# Designing a minibinder for an N-acetyltransferase, step by step

The target, an N-acetyltransferase from Eubacteriales: MAFSPLLFKVRQEREEDHPAVYQVIKRAFEEAEHADGNEQELVEALRSSNAFLPQLSLVAECAGEIIGYILFTKVKINTAVELALAPLAVLPMYQRKGVGKALMEKGHCIARKLGFHCCIVLGSEKYYPKAGYLPAGKFGISAPFEVPDQNFMVLKLCEDAVLPSGTVLYAEEFGL

The starting binder, 78 residues long: MSLDERFDEIFARLAEKYGIRKLPDSLLATLREQAVRGNRRGVAFLALVIFEIFVEGYTAESLSRFRSELYEEFIDQQ

The predicted pose of the binder on its target:
């Protein structure tokens, strides 16, 4: 606290943020001037999905500018409803400054308060374990397609949670 | 040539170009299915997963180029 870290806040996405969020996602995952149907288009489709939870659609804001975005959507694991993290996007100039961590921490906090037991992620085995994510296969939780064990991960939201087992069914908008 | 075979031929060339390691059969089959269906969102998501896991040191630019080439060479030709 004695220094001047990047000052930003994490809050629920508002409708007026949608154009800015679209650009944040596009810039974080795609720098080409063409190509529709990418992560930003997935988020637009998910906002109209039965899997969508407005409380878990979060932005990071710095000086009135949207600089990051995270979304957690409902998935089914056997008969249980839980969450999957996708996407996590931070503008390139703001990366590695704690924005992604803050987005995840806020989302996990809200998810816990909403009564969810775990969050699933497909992603970097070098990034998500730092947030406490563990290989999901250790808990009998499987991806809908074969990936290395270390890249399909789960976070328990409460230390006492008993996790469901089974194959994760993502929202149909993912195309999985 | 079937759509499945055409996809596999295009993907094999792109995988070599972008340094994509051999995919598990079920992941390749899932990607093929979404591409044959013309599901750009599904293809885009799976491409991200593939680059995160099966490509060493990818960049946002390389992922974007791969997606564009796959769209142009396969999906947009249907």

The site includes an acidic stretch of the target from Glu30 to Glu39, a strand and loop around Leu122, a loop from Phe145 to Pro148, and the chain's end at Phe174 to Leu176. The binder faces it mainly with helices 2, 3 and 4.

Every structure and binding effect here is computed, not measured. Each step makes replacements in the binder and is compared with the baseline, the best design so far.

## 1. Leu48Asn

Leu48, in helix 3, rests against target Phe29 and Glu39. If we make Leu48Asn, do we lose affinity?

Result: No, we gain predicted affinity, and this becomes the baseline. Asn48 still meets target Phe29 and now hydrogen-bonds to Glu39, although binder Arg67 loses its salt bridge to that glutamate. An amide probably suits a charged neighbor better than leucine does.

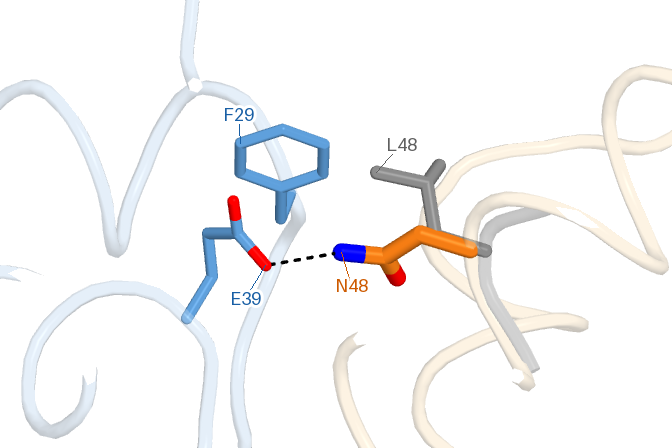
Leu48Asn beside target Phe29 and Glu39, with the old side chain gray, the new one orange and target residues blue. These views use one predicted model apiece and draw its polar contacts as dashes; the description keeps to bonds found in a majority of the models.

## 2. Gln34Ser + Arg40Tyr + Glu61Leu

Gln34, in helix 2, hydrogen-bonds to the backbone of target Gly175. Arg40, in helix 3, forms a salt bridge with target Asp36, and Glu61, in helix 4, makes a backbone hydrogen bond to target Glu30. With all three replaced, does the binder attach better?

Result: No, it is predicted to attach less well. Ser34 keeps its hydrogen bond, but Tyr40 merely leans on target Asp36 and Gly37, and Leu61 loses contact. The missing charge pair is a plausible cause, though not isolated here.

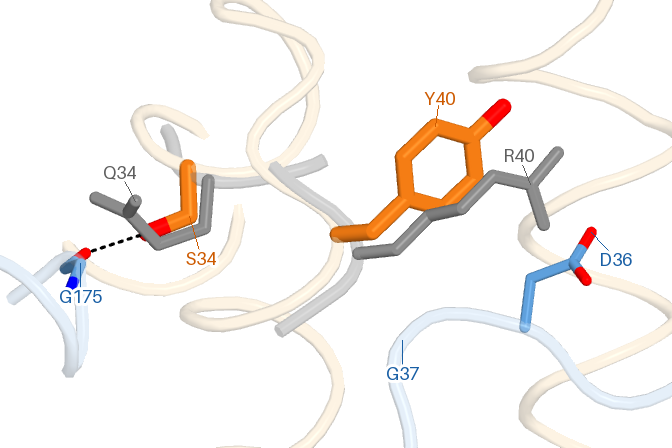
Arg40Tyr and Gln34Ser with target Asp36, Gly37 and Gly175.

## 3. Arg40His + Val49Ala + Arg67Phe

Arg40 pairs with target Asp36, and Arg67, in helix 4, with target Glu31. Val49, in helix 3, touches target Leu122. What does this trio of replacements do to the interaction?

Result: It loosens the modelled interaction. Ala49 still reaches target Leu122, but neither His40 nor Phe67 keeps its salt bridge, and Phe67 only grazes the target. Removing positive charge opposite an acidic loop may be the cost.

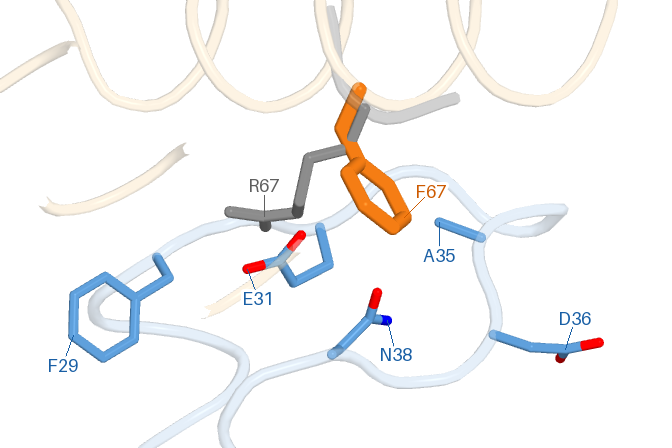
Arg67Phe near target Glu31, Asp36 and Asn38.

## 4. Phe45Met

Phe45, in helix 3, nestles among target Leu42, Leu122, Phe174 and Leu176. Suppose we swap in methionine. Is that an upgrade?

Result: No, a large predicted downgrade. Met45 keeps target Leu42 and Phe174 but loses Leu122 and Leu176. With this baseline's other residues around it, the slimmer chain seems to fill the hydrophobic patch less well.

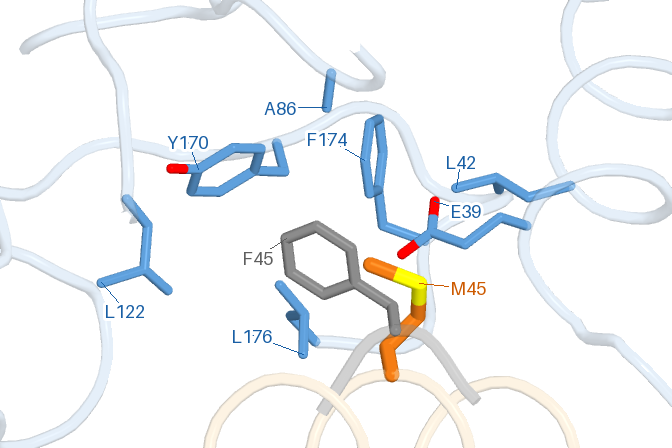
Phe45Met among target Leu42, Leu122, Phe174 and Leu176.

## 5. Leu27His + Ile53Leu + Glu61Trp

Leu27, in helix 2, lies on target Phe145, and Ile53, in helix 3, on target Val147, Pro148 and Asn151. Glu61 has its backbone bond to target Glu30. Is binding increased, decreased or unchanged by these replacements?

Result: Greatly decreased, in the prediction. No reliable binding arrangement emerges, so there are no new contacts to read. Disturbed nonpolar packing along the target's Phe145 loop is one possibility.

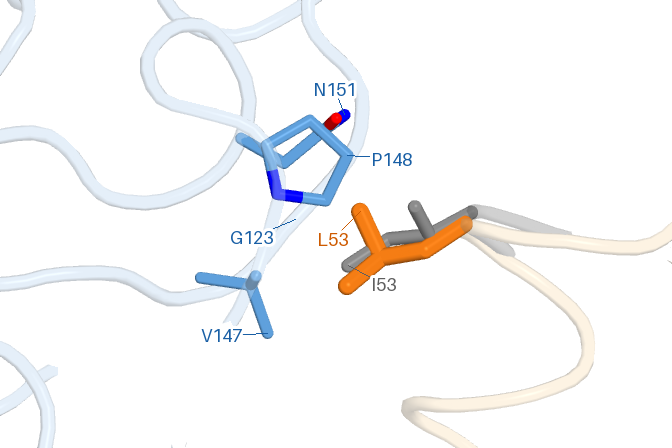
Ile53Leu laid onto the earlier design's pose, near target Val147, Pro148 and Asn151.

## 6. Gln34Ala + Phe45Met + Glu52Leu

Gln34 bonds to target Gly175, and Phe45 occupies the hydrophobic patch. Glu52, in helix 3, touches target Gly123 and hydrogen-bonds to the backbone of Ser124. If we replace all three, do we lose affinity?

Result: No, predicted affinity rises, and all three enter the baseline. Ala34 leaves the interface, Met45 now touches target Gly37, and Leu52 sits on target Gly123. Binder Asn39 and Arg41 gain hydrogen bonds to the backbones of target Gly175 and Glu173. Phe45Met alone fared badly, so its effect evidently depends on its company, and no single replacement can take the credit.

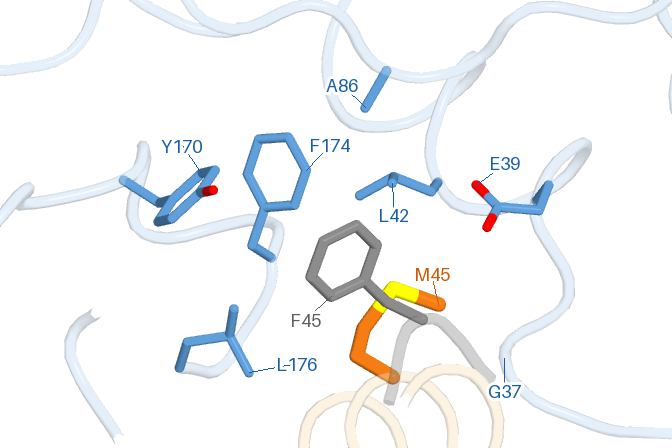
Phe45Met with target Gly37, Leu42, Phe174 and Leu176.

## 7. Leu46Ile + Ile53Met + Tyr71Phe

Leu46, in helix 3, contacts target Phe145 and Leu176, and Ile53 covers target Val147, Pro148 and Asn151. Tyr71, in helix 4, just brushes target Asp36. Does the binder attach better after these replacements?

Result: No, it is predicted to attach far less well, and its placement becomes uncertain. The new side chains are all hydrophobic, so shape may matter as much as greasiness, though we cannot say at which position.

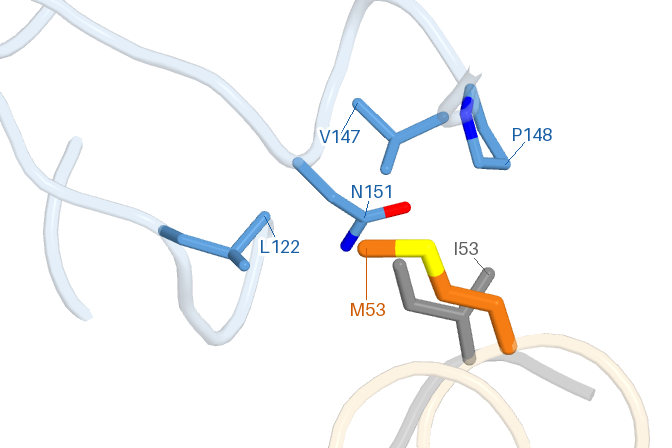
Ile53Met near target Leu122, Val147, Pro148 and Asn151.

## 8. Asn39Leu + Arg40Tyr

Asn39, in the loop before helix 3, hydrogen-bonds to the backbone of target Gly175, while Arg40 pairs with target Asp36. What does replacing both do to the interaction?

Result: The computed interaction loosens. Leu39 and Tyr40 touch the same partners, but the hydrogen bond and salt bridge are gone. Simple contact seems a poor substitute for polar pairing here.

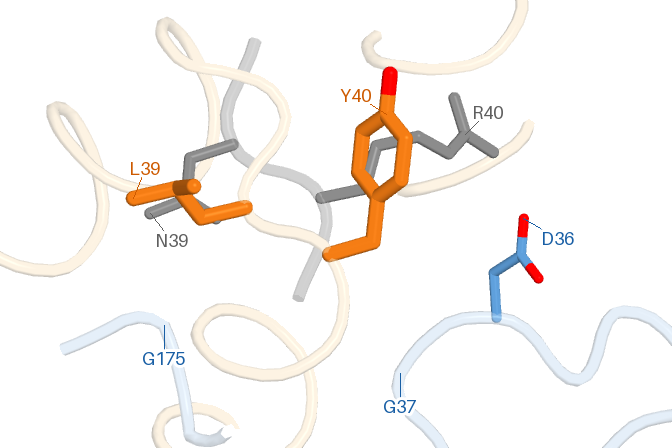
Arg40Tyr and Asn39Leu with target Asp36, Gly37 and Gly175.

## 9. Pro24Leu + Ala44Gln + Glu61Asp

Pro24, in a loop, rests on target Glu146, and Ala44, in helix 3, on target Gly37. Glu61 now has no steady partner. Would this set of replacements be an upgrade?

Result: No, a steep predicted downgrade, with no trustworthy model of the complex. Glutamine may crowd a close approach, or the loop may need proline's rigidity. This step cannot tell us which.

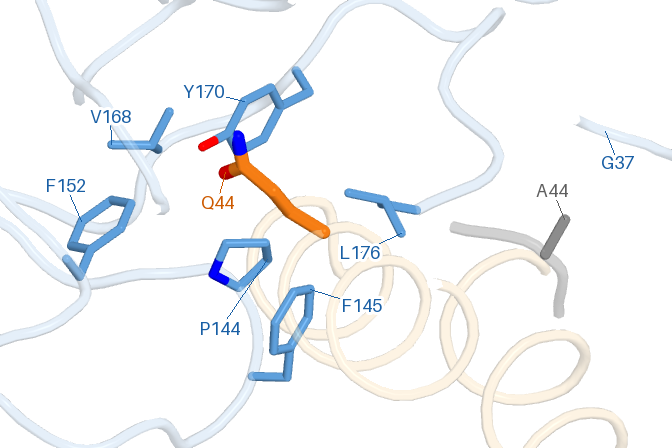
Ala44Gln laid onto the earlier design's pose, with target Gly37, Phe145 and Leu176.

## 10. Val49Asn

Val49 lies against target Leu122 and Phe145. Does asparagine here leave binding increased, decreased or unchanged?

Result: Predicted binding is sharply decreased, and the binder finds no dependable position. The likely reason is that an amide between nonpolar side chains gives up water without finding a hydrogen-bond partner. Asparagine at position 48 had a glutamate to bond with.

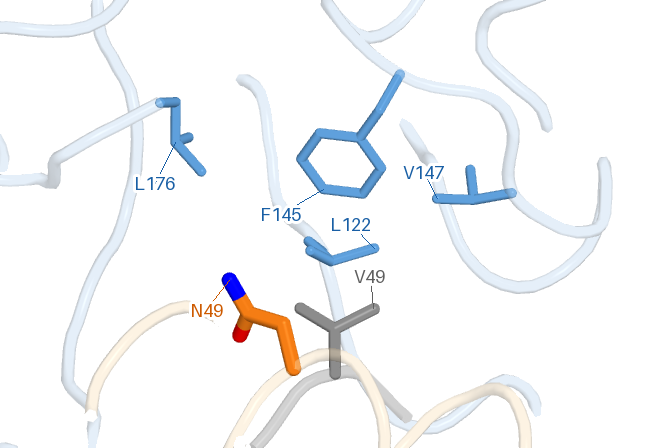
Val49Asn near target Leu122, Phe145, Val147 and Leu176.

## 11. Arg40Tyr

Arg40 both touches target Asp36 and forms a salt bridge with it. If we make Arg40Tyr by itself, do we lose affinity?

Result: Yes, predicted affinity falls. Tyr40 holds no steady contact with the target. Isolating the replacement supports the idea that the lost charge pair contributed in steps 2 and 8.

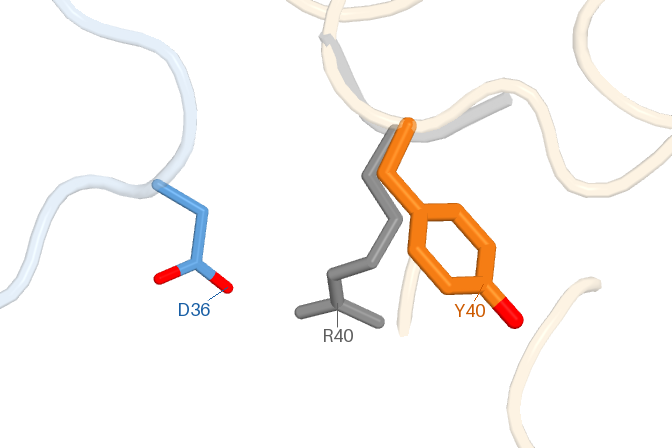
Arg40Tyr beside target Asp36.

## 12. Ser26Asn + Leu27Met + Arg67Gln

In helix 2, Ser26 hydrogen-bonds to target Glu146 and Leu27 meets target Phe145. Arg67 forms a salt bridge with target Glu31 and a hydrogen bond with Asn38. Does the binder attach better with these three replaced?

Result: No, far less well by prediction, and no convincing complex forms. Glutamine cannot supply arginine's charge, but the helix 2 replacements could equally be responsible.

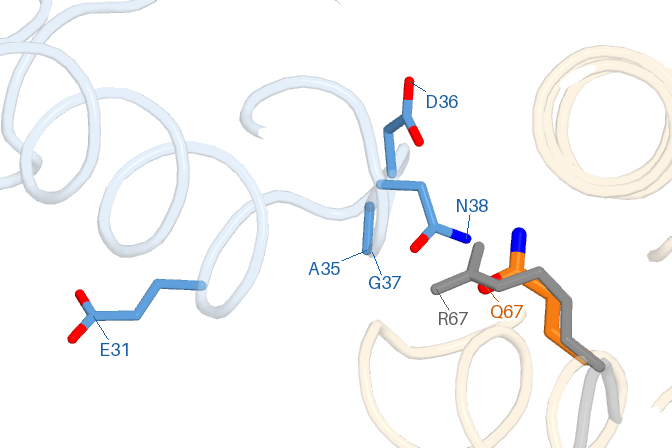
Arg67Gln near target Glu31, Asp36 and Asn38.

## 13. Phe54Met

Phe54, in helix 3, sits against target Pro148. What does Phe54Met do to the interaction?

Result: It greatly loosens the predicted interaction. Met54 makes no lasting contact. Aromatic rings stack well on proline, and a flexible chain probably cannot offer the same flat face.

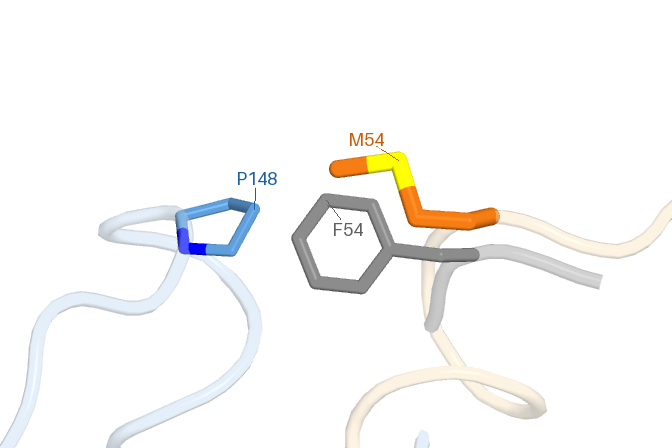
Phe54Met beside target Pro148.

## 14. Arg41Asn + Tyr71Ala

Arg41, in helix 3, hydrogen-bonds to the backbone of target Glu173 and lies along Phe174. Tyr71 lightly touches target Asp36. Suppose we shorten both. Is that an upgrade?

Result: No, a major downgrade in the model. Asn41 only skims the target, Ala71 loses touch, and binder Arg40 loses its salt bridge. Lost reach is a likely factor, but the two replacements cannot be separated.

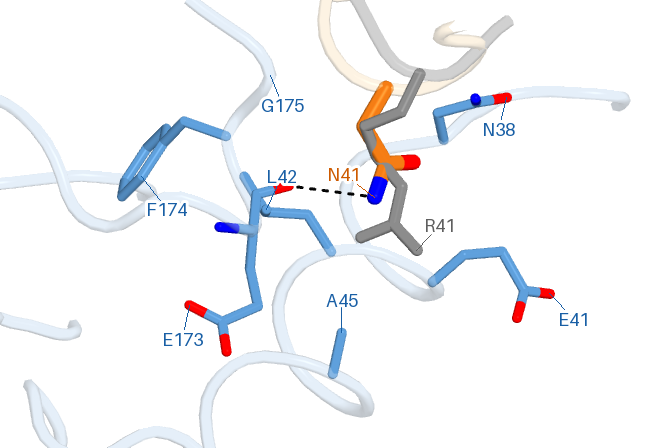
Arg41Asn near target Asn38, Leu42, Glu173 and Phe174.

## 15. Arg40Leu

Arg40 is still paired with target Asp36. With leucine in its place, is binding increased, decreased or unchanged?

Result: Decreased, as computed. Leu40 scarcely reaches target Asp36. Like tyrosine and histidine, it forms no salt bridge, which suggests that this position needs a long, positive side chain.

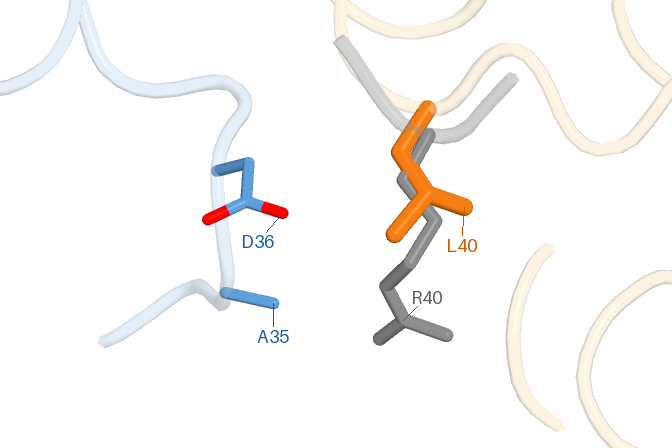
Arg40Leu beside target Ala35 and Asp36.

## 16. Glu56Asp + Arg65Glu

Neither Glu56, in the loop after helix 3, nor Arg65, in helix 4, has a steady target contact. If we replace both, do we lose affinity?

Result: No, predicted affinity rises greatly, and both join the baseline. Neither new residue holds a target contact either. Binder Ser26 gains a hydrogen bond to the backbone of target Glu146, but it also did so in steps 8 and 14, which fared worse. The contacts do not explain this gain.

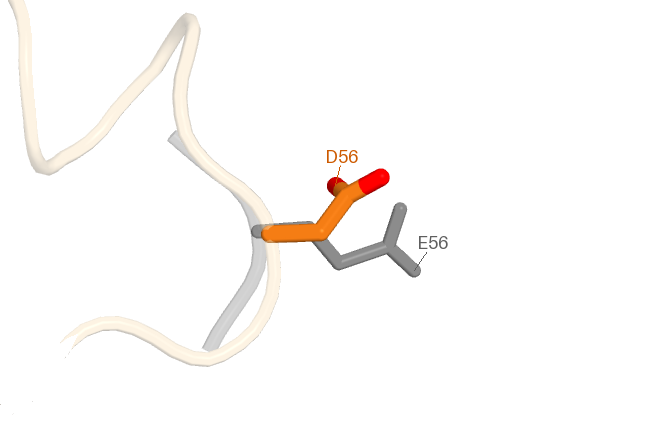
Glu56Asp, with no target residue close enough to be drawn.

## 17. Asn39Tyr + Ala60Gly

Asn39 bonds to the backbone of target Gly175, and Ala60, in helix 4, touches target Glu30. Does the binder attach better after both are replaced?

Result: No, it is expected to attach much less well. Tyr39 touches target Gly175 without the hydrogen bond, Gly60 makes only faint contact, and binder Arg41 loses its hold on target Glu173 and Phe174. The lost bonds may be to blame, and glycine may also weaken the helix.

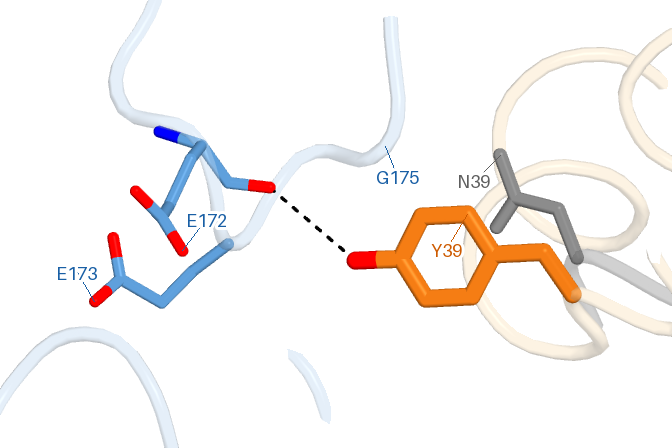
Asn39Tyr near target Glu172, Glu173 and Gly175.

## 18. Ala44Met + Ala60Glu

Ala44 sits against target Gly37, and Ala60 against target Glu30. What does enlarging both do to the interaction?

Result: It loosens the modelled interaction greatly. Both new residues keep the same partners, so the contacts alone do not explain the drop. Methionine may be too bulky, or Glu60 may repel target Glu30.

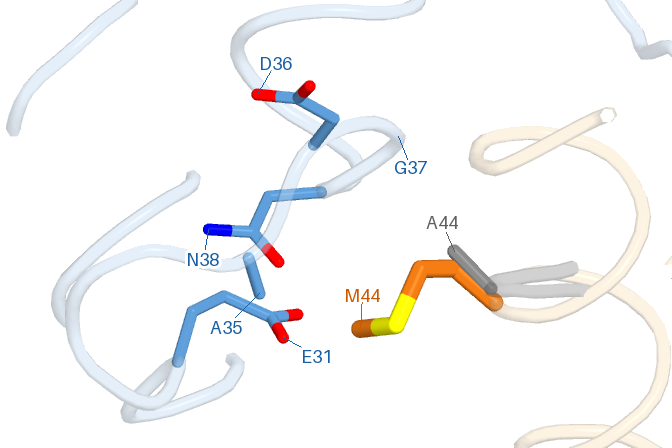
Ala44Met near target Asp36, Gly37 and Asn38.

## What the target wants

The best design comes from step 16 and carries Gln34Ala + Phe45Met + Leu48Asn + Glu52Leu + Glu56Asp + Arg65Glu. It is predicted to bind far better than the start, with a confidently modelled interface.

Its sequence: MSLDERFDEIFARLAEKYGIRKLPDSLLATLREAAVRGNRRGVAMLANVIFLIFVDGYTAESLSEFRSELYEEFIDQQ

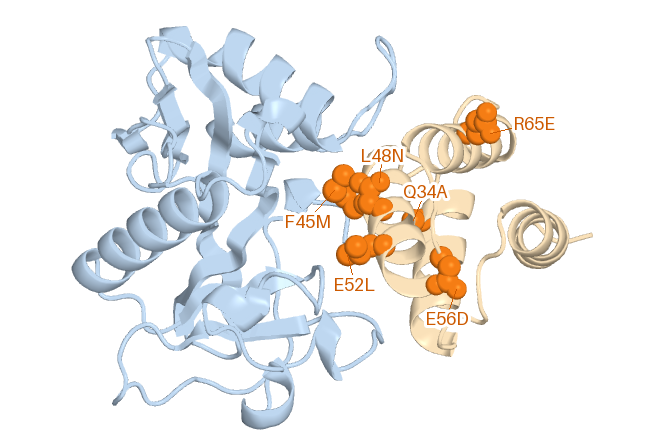
The final complex, with the target pale blue, the binder pale orange and side chains that differ from the start as orange spheres.

The predictions favor a nonpolar center, with binder Val49 on target Leu122 and the ring of binder Phe54 on target Pro148. Binder Leu27, Leu46 and Ile53 extend this packing along the target's Phe145 loop, though they were only replaced in groups.

Around that center they favor polar partners. Binder Arg40 pairing with target Asp36 has the clearest support. Less directly supported are binder Arg67 with target Glu31, Ser26 with target Glu146, and Asn39 and Arg41 with the target backbone at Gly175 and Glu173. Alanine appears to suit binder positions 44 and 60. Asparagine improves on leucine at position 48, although it has no steady contact in the final model.

The predictions argue against an amide at binder position 49, methionine at 54, and a side chain without positive charge at 40. They favor giving up Phe45 only alongside the replacements at 34 and 52, and they favor the acidic pair at 56 and 65, even though neither holds a contact with the target.